Nanobody designs against a bacterial DUF1643 domain-containing protein

Target, the DUF1643 domain-containing protein: MIQTAIISDCQQYRYELRRVWDDTKPLALFIGLNPSTADAETDDNTSRVCINYAKRWGYGGLLLGNLFAFRSTDQSALYTASDPVGSDNDAWLRRLQAEAAIVICAWSATGSYRNRDKAVLGFLHNPHCLTKLKSGYPGHPLYKSADLQPVPYER

Starting nanobody, numbered sequentially: EVQLVESGGGVVQPGRSLRLSCAASGFNLSLYDMHWVRQAPGKGLEWIGNIVFGDVTDYNPSLKSLVTISRDDSTNTLYLQMNSLRAEDTAIYYCARAEGSFGDLAYWGKGTLVTVSS

Folding the sequences together gives this model.
Amino acid sequence: MIQTAIISDCQQYRYELRRVWDDTKPLALFIGLNPSTADAETDDNTSRVCINYAKRWGYGGLLLGNLFAFRSTDQSALYTASDPVGSDNDAWLRRLQAEAAIVICAWSATGSYRNRDKAVLGFLHNPHCLTKLKSGYPGHPLYKSADLQPVPYER
Amino acid sequence: EVQLVESGGGVVQPGRSLRLSCAASGFNLSLYDMHWVRQAPGKGLEWIGNIVFGDVTDYNPSLKSLVTISRDDSTNTLYLQMNSLRAEDTAIYYCARAEGSFGDLAYWGKGTLVTVSS
Repeated sequence: MIQTAIISDCQQYRYELRRVWDDTKPLALFIGLNPSTADAETDDNTSRVCINYAKRWGYGGLLLGNLFAFRSTDQSALYTASDPVGSDNDAWLRRLQAEAAIVICAWSATGSYRNRDKAVLGFLHNPHCLTKLKSGYPGHPLYKSADLQPVPYER
Repeated sequence: EVQLVESGGGVVQPGRSLRLSCAASGFNLSLYDMHWVRQAPGKGLEWIGNIVFGDVTDYNPSLKSLVTISRDDSTNTLYLQMNSLRAEDTAIYYCARAEGSFGDLAYWGKGTLVTVSS
């Protein structure tokens, strides 16, 4: 099993989390809001749920990217950071999308902060989501039915 | 210290309405995504909805109950309005504060029990 993460030299940004359990099968990319505690060796609740969805759908691995690469366990810090996106994040998201067979958007309404969701959607090809919230934003994966299937996402 | 205290639960007849409150202390509610989650007896946790930056609300599209989330910044209180309650809405209701990516919920209240019974 591959368990890696790409973290900036300054340690403030996580651009990629990677988990591969079957290298003969394609990868699924989830794009969330921003990183929390998961790293190369440790999963959090969100990464575990995303792994389980990818396994149920028949994928061999999980890639996690984020609208904002800034690492924080305190959401309010996102709003005070001078550069919450991270200078390399768009380049990493484009690379991750190119490697993935499917892209799942999962950032909720908070992803509209600084119009970041629009910027990323502008370069995504055929994005999907687990749920489209009543407001039209793509829902997060926690505390949802394990039986959900990806659906095409248009905002 | 971050604290969340739910209240307003109890026994209610089917078809009635109920408003739950979540009093927050130790932080400013308006700076965080706040969530309601419930757990029916013998079932897993089920996300109800949230209220996020700019007071935008969203709800689990799988829920058939009529619910509305709001908050009052002057009292630092989160609300869940539930209408047309049914027996399947019987659950412990929790408010929670999100931390980090994908709405990870790090701080939870103790919950308030709602029983819908005829």

All structures and binding outcomes described here were predicted by computation, and none was measured.

1. With V56I/G100T, computed binding went up, and this design became the parent sequence. In CDR2, Ile56 rested against target Ala109 as valine had. In CDR3, Thr100 only grazed the target, like the glycine before it, while neighbouring Ser101 lost its hydrogen bonds and packing with target Asn34. The larger isoleucine may have covered Ala109 better, but the contacts did not clearly explain the gain.

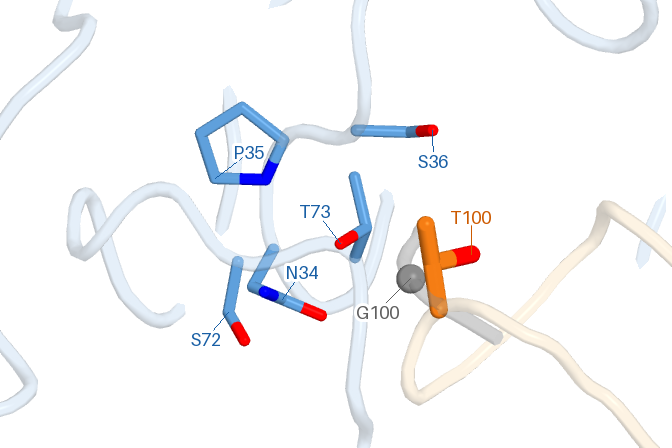
G100T beside target Asn34, Ser36, Ser72 and Thr73, with the old residue in gray, the new one in orange and the target's in blue. Only one of the repeated predictions is pictured each time, with dashes for its possible hydrogen bonds; the description keeps to bonds found in a majority of the models.

2. D33E/H35L, in CDR1, was far inferior to the parent sequence by the score. Asp33 had hydrogen-bonded to target Gln75 and Thr110, whereas His35 had only brushed target His140. The variant could not be placed reliably on the target. Glutamate's extra carbon may have upset a closely fitted polar site, although the leucine could also have been responsible.

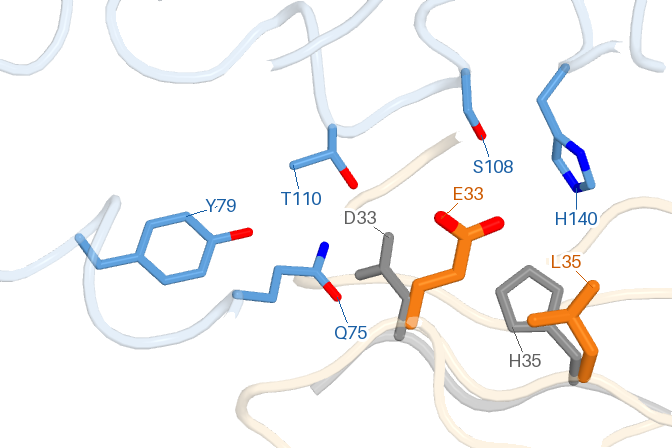
D33E/H35L near target Gln75, Thr110 and His140.

3. E99D/T100N left computed binding about level and was not kept. In CDR3, Asp99 preserved glutamate's packing against target Thr73 and its backbone hydrogen bond with target Gln75, and Asn100 settled against target Ser36. Elsewhere, binder Phe53 lost its packing with target Tyr79, and binder Asp104 its hydrogen bond to the backbone of target Thr46. Gains and losses may have cancelled.

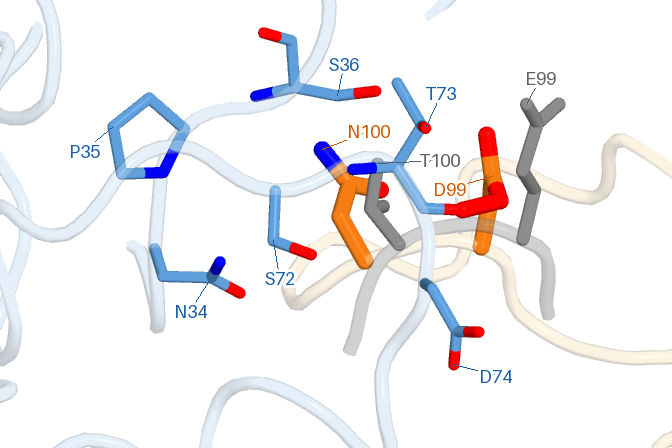
E99D/T100N near target Ser36, Ser72 and Thr73.

4. F53V was superior by the score and was carried forward. The CDR2 phenylalanine had lain against target Tyr79, while valine made only glancing contact with that residue and target Gln75. Binder Glu99 also lost its backbone hydrogen bond with Gln75. Reduced contact does not itself explain an improvement, but a compact hydrophobic side chain may have been easier to fit beside this target helix.

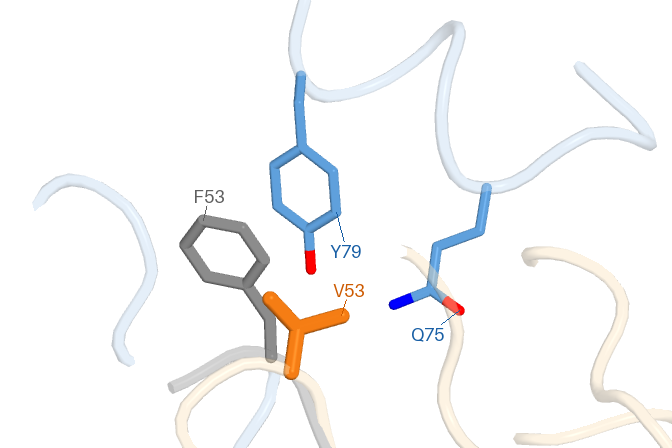
F53V beside target Gln75 and Tyr79.

5. Computed binding went down with Y32F, so tyrosine stayed. In CDR1, Tyr32 had hydrogen-bonded to target Asp74 and Ser76. Phenylalanine still lay along target Asp74, Gln75 and Ser76 but lacked those bonds, and the return of the backbone bond between binder Glu99 and target Gln75 did not compensate. This lone substitution suggested that the polar patch favored a hydroxyl as well as a ring.

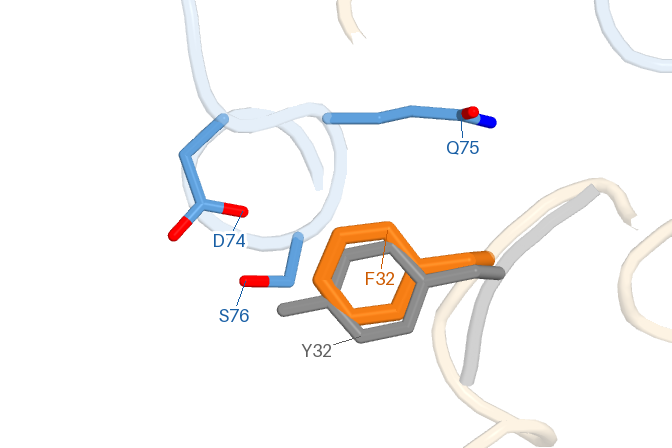
Y32F beside target Asp74, Gln75 and Ser76.

6. F102T/D104Y, in CDR3, sent computed binding sharply down. Phe102 had nestled against target Gly32, Thr46 and Pro141, whereas threonine met target His140 and hydrogen-bonded to the backbone of target Leu33. Tyr104 removed a negative charge near target Asp44 and lay against target Asn45 and Leu142. Losing the large hydrophobic ring at 102 plausibly outweighed that relief, but the effects were not separated.

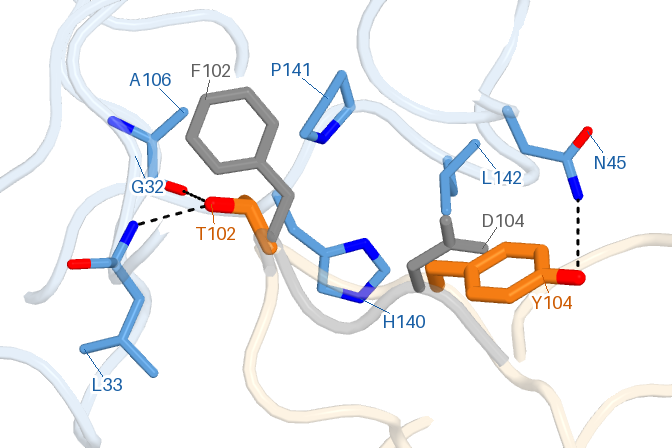
F102T/D104Y among target Gly32, Leu33, Asn45, His140, Pro141 and Leu142.

7. D58Y/F102P was far inferior by the score and gave no dependable model of the complex. In CDR2, Asp58 had contacted target Leu133 and hydrogen-bonded to target Ser135 and the backbone of Lys134 and Ser135. A bulky tyrosine would struggle to copy that arrangement, while proline removed the Phe102 ring and restricted the CDR3 backbone. Either could have caused the loss.

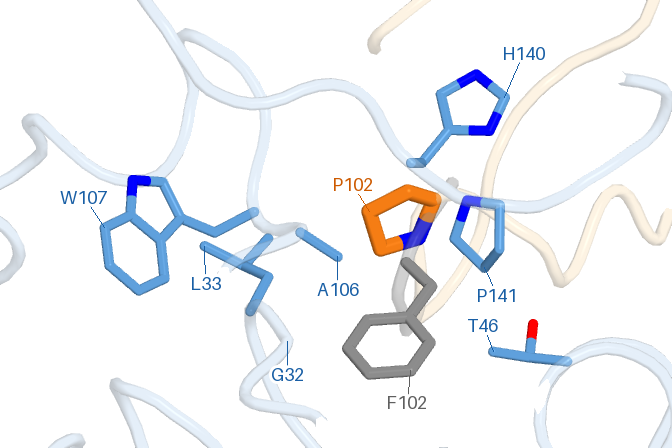
F102P, laid onto the parent's pose, near target Gly32, Thr46 and Pro141.

8. With D33Y/L105R, computed binding went down steeply, and the binder's position became uncertain. Tyrosine replaced the small acid that had bonded to target Gln75 and Thr110. In CDR3, arginine put a charge where Leu105 had leaned on the ring of target Tyr143. Crowding at the first site and poorer hydrophobic contact at the second were both plausible causes.

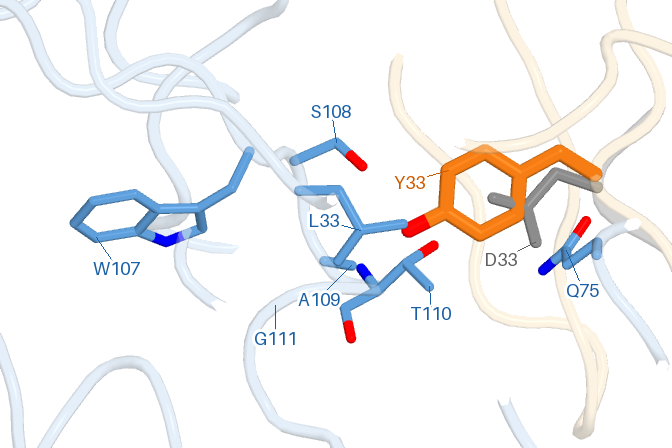
D33Y, laid onto the parent's pose, near target Gln75, Ala109 and Thr110.

9. T100G/G103E was about equal by the score, leaving the parent sequence unchanged. In CDR3, Thr100 had hydrogen-bonded to the backbone of target Ser72 and contacted target Thr73 and Asp74; glycine instead formed a backbone-to-backbone bond with Thr73. Gly103 had scarcely reached target Leu142, while Glu103 packed against and hydrogen-bonded to target His140. These exchanges brought no net predicted benefit.

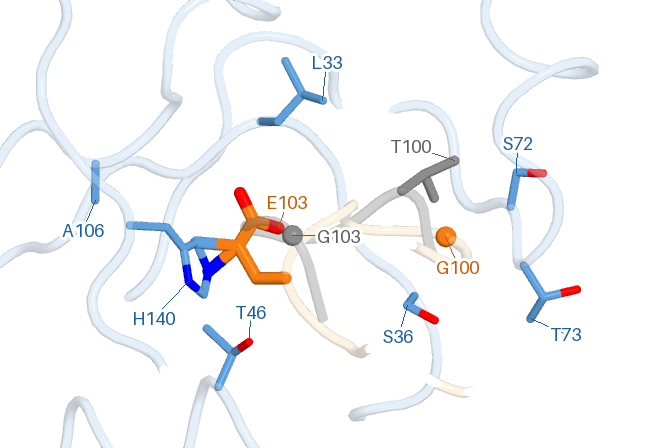
T100G/G103E near target Ser72, Thr73 and His140.

10. Y32E/D104Y proved far inferior by the score, with no trustworthy binding arrangement. Glutamate removed the ring that had covered target Asp74 and Gln75, and would have put a negative charge beside Asp74. Repulsion was a reasonable explanation, but D104Y had also been part of the large drop in design 6 and may have contributed.

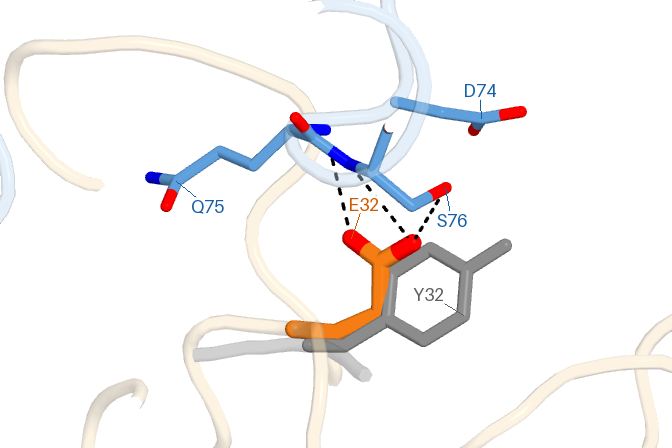
Y32E beside target Asp74, Gln75 and Ser76.

11. Computed binding went far down with D33L/H35Q, and the complex could not be modelled with confidence. Leucine resembles aspartate in shape, but its side chain cannot hydrogen-bond to target Gln75 or Thr110. Since His35 had only skimmed target His140, losing Asp33 seemed the likelier cause, in line with designs 2 and 8, though none isolated it.

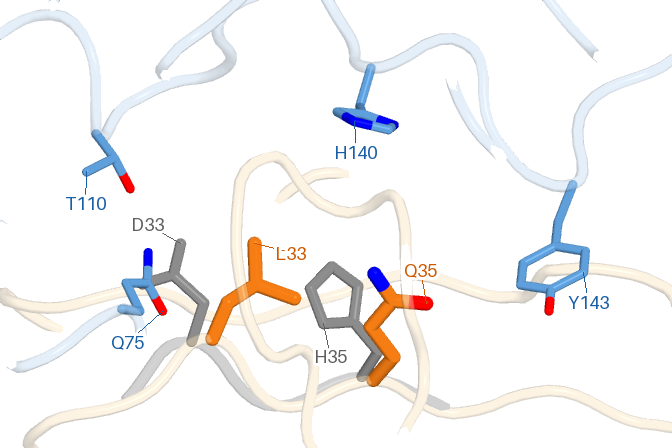
D33L/H35Q near target Gln75, Thr110, His140 and Tyr143.

12. D55G/E99S was superior by the score and became the parent sequence. Position 55, in CDR2, had no lasting target contact before or after. Glu99 had hydrogen-bonded to target Ser36 and rested on target Thr73, whereas serine only lightly met target Thr73 and Gln75. The contacts did not account for the gain; reduced negative charge or altered loop flexibility might have helped.

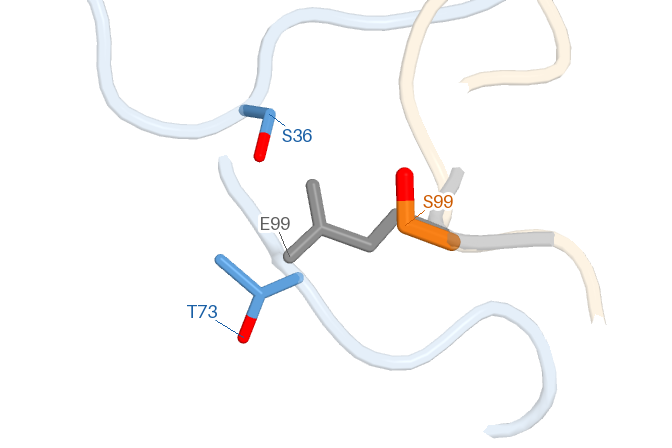
E99S beside target Ser36 and Thr73.

13. D58L/L105I drove computed binding far down and left no reliable placement. Leucine at 58 could not supply aspartate's side-chain hydrogen bonds to the target loop at Lys134 and Ser135. Isoleucine at 105 was chemically the milder substitution, although its different branching might have disturbed the fit against target Tyr143.

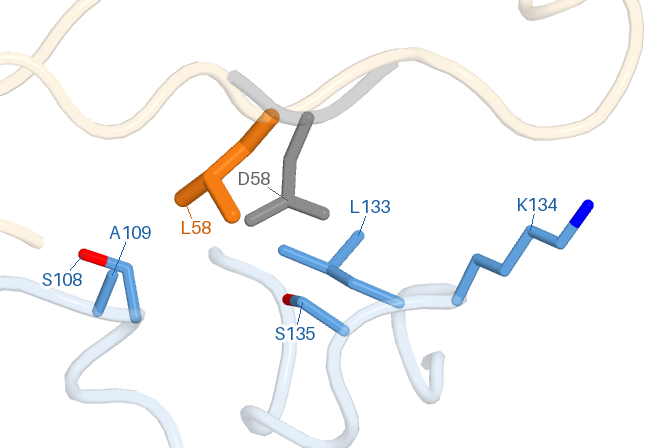
D58L beside target Leu133, Lys134 and Ser135.

14. Computed binding went up with G54I/T100G, and both were kept. In CDR2, Ile54 just reached target Ser112, where glycine had made no stable contact. Thr100 had been only loosely engaged in this parent, and the restored glycine formed a backbone hydrogen bond with target Thr73. Binder Asp58 gained packing against target Ser135, and binder Phe102 traded target Ile31 for Leu33 and His140. T100G had made the same bond in design 9 without a net gain, so neither substitution could be credited alone.

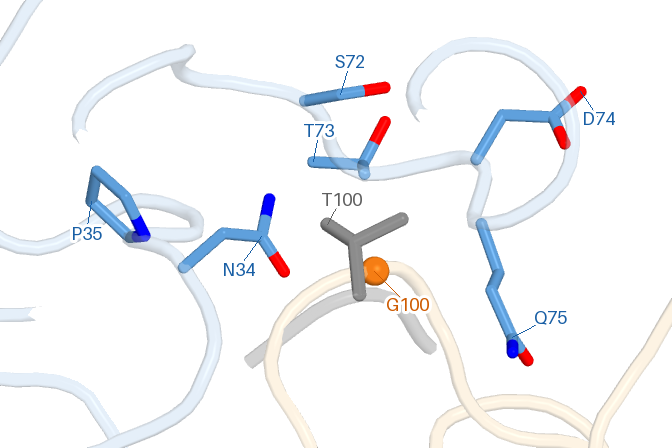
T100G near target Asn34, Pro35, Ser72 and Thr73.

15. G103Y/D104L, in CDR3, was inferior by the score and was dropped. Where glycine had hardly met the target, Tyr103 packed among target Gly32, Thr46, Ala106, His140 and Pro141 and hydrogen-bonded to the target backbone at Leu33 and Ala106. Leu104 removed the like charge near target Asp44 but made little contact. Binder Ser99 gained a backbone bond with target Gln75, while binder Asp58 lost packing against target Ser135. The richer contacts left the decline unexplained.

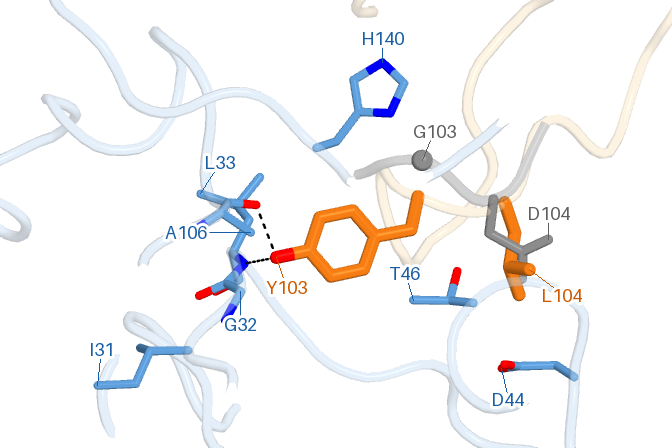
G103Y/D104L among target Gly32, Leu33, Asp44, Thr46, Ala106 and His140.

Design 14 was the best overall, far superior to the start by the score and with a confidently predicted interface. It carried F53V/G54I/D55G/V56I/E99S, with position 100 back at glycine.

Final sequence: EVQLVESGGGVVQPGRSLRLSCAASGFNLSLYDMHWVRQAPGKGLEWIGNIVVIGITDYNPSLKSLVTISRDDSTNTLYLQMNSLRAEDTAIYYCARASGSFGDLAYWGKGTLVTVSS

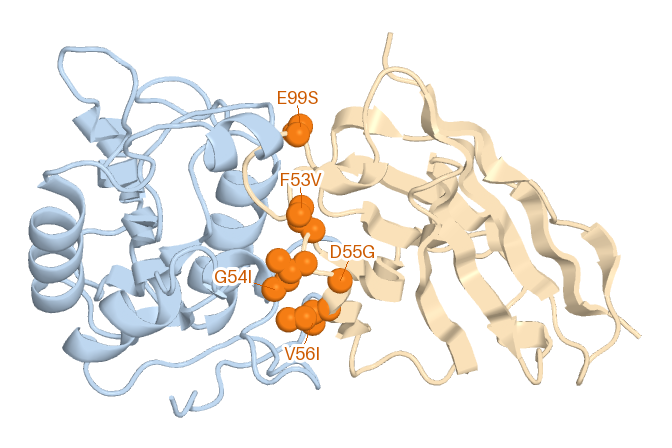
The final complex, with the target in pale blue, the binder in pale orange and side chains that differ from the start as orange spheres.

The predictions favored keeping the binder's polar anchors: a hydroxyl-bearing ring at 32 for target Asp74 and Ser76, aspartate at 33 for target Gln75 and Thr110, and aspartate at 58 for target Ser135. They also favored aromatic Phe102 near target Leu33 and His140, and Leu105 against target Tyr143. Of these, only Tyr32 was tested alone. Framework Leu45, Trp47 and Trp108 also packed around target Tyr143 but were never varied.

Around those anchors, the preferred design had aliphatic side chains at binder positions 53, 54 and 56, and small residues at 55, 99 and 100. The predictions disfavored designs that lengthened the anchoring aspartates or made them hydrophobic, removed the ring at 32 or 102, or replaced Asp104 with tyrosine or leucine, despite its proximity to target Asp44. Added contacts alone were a poor guide to computed binding.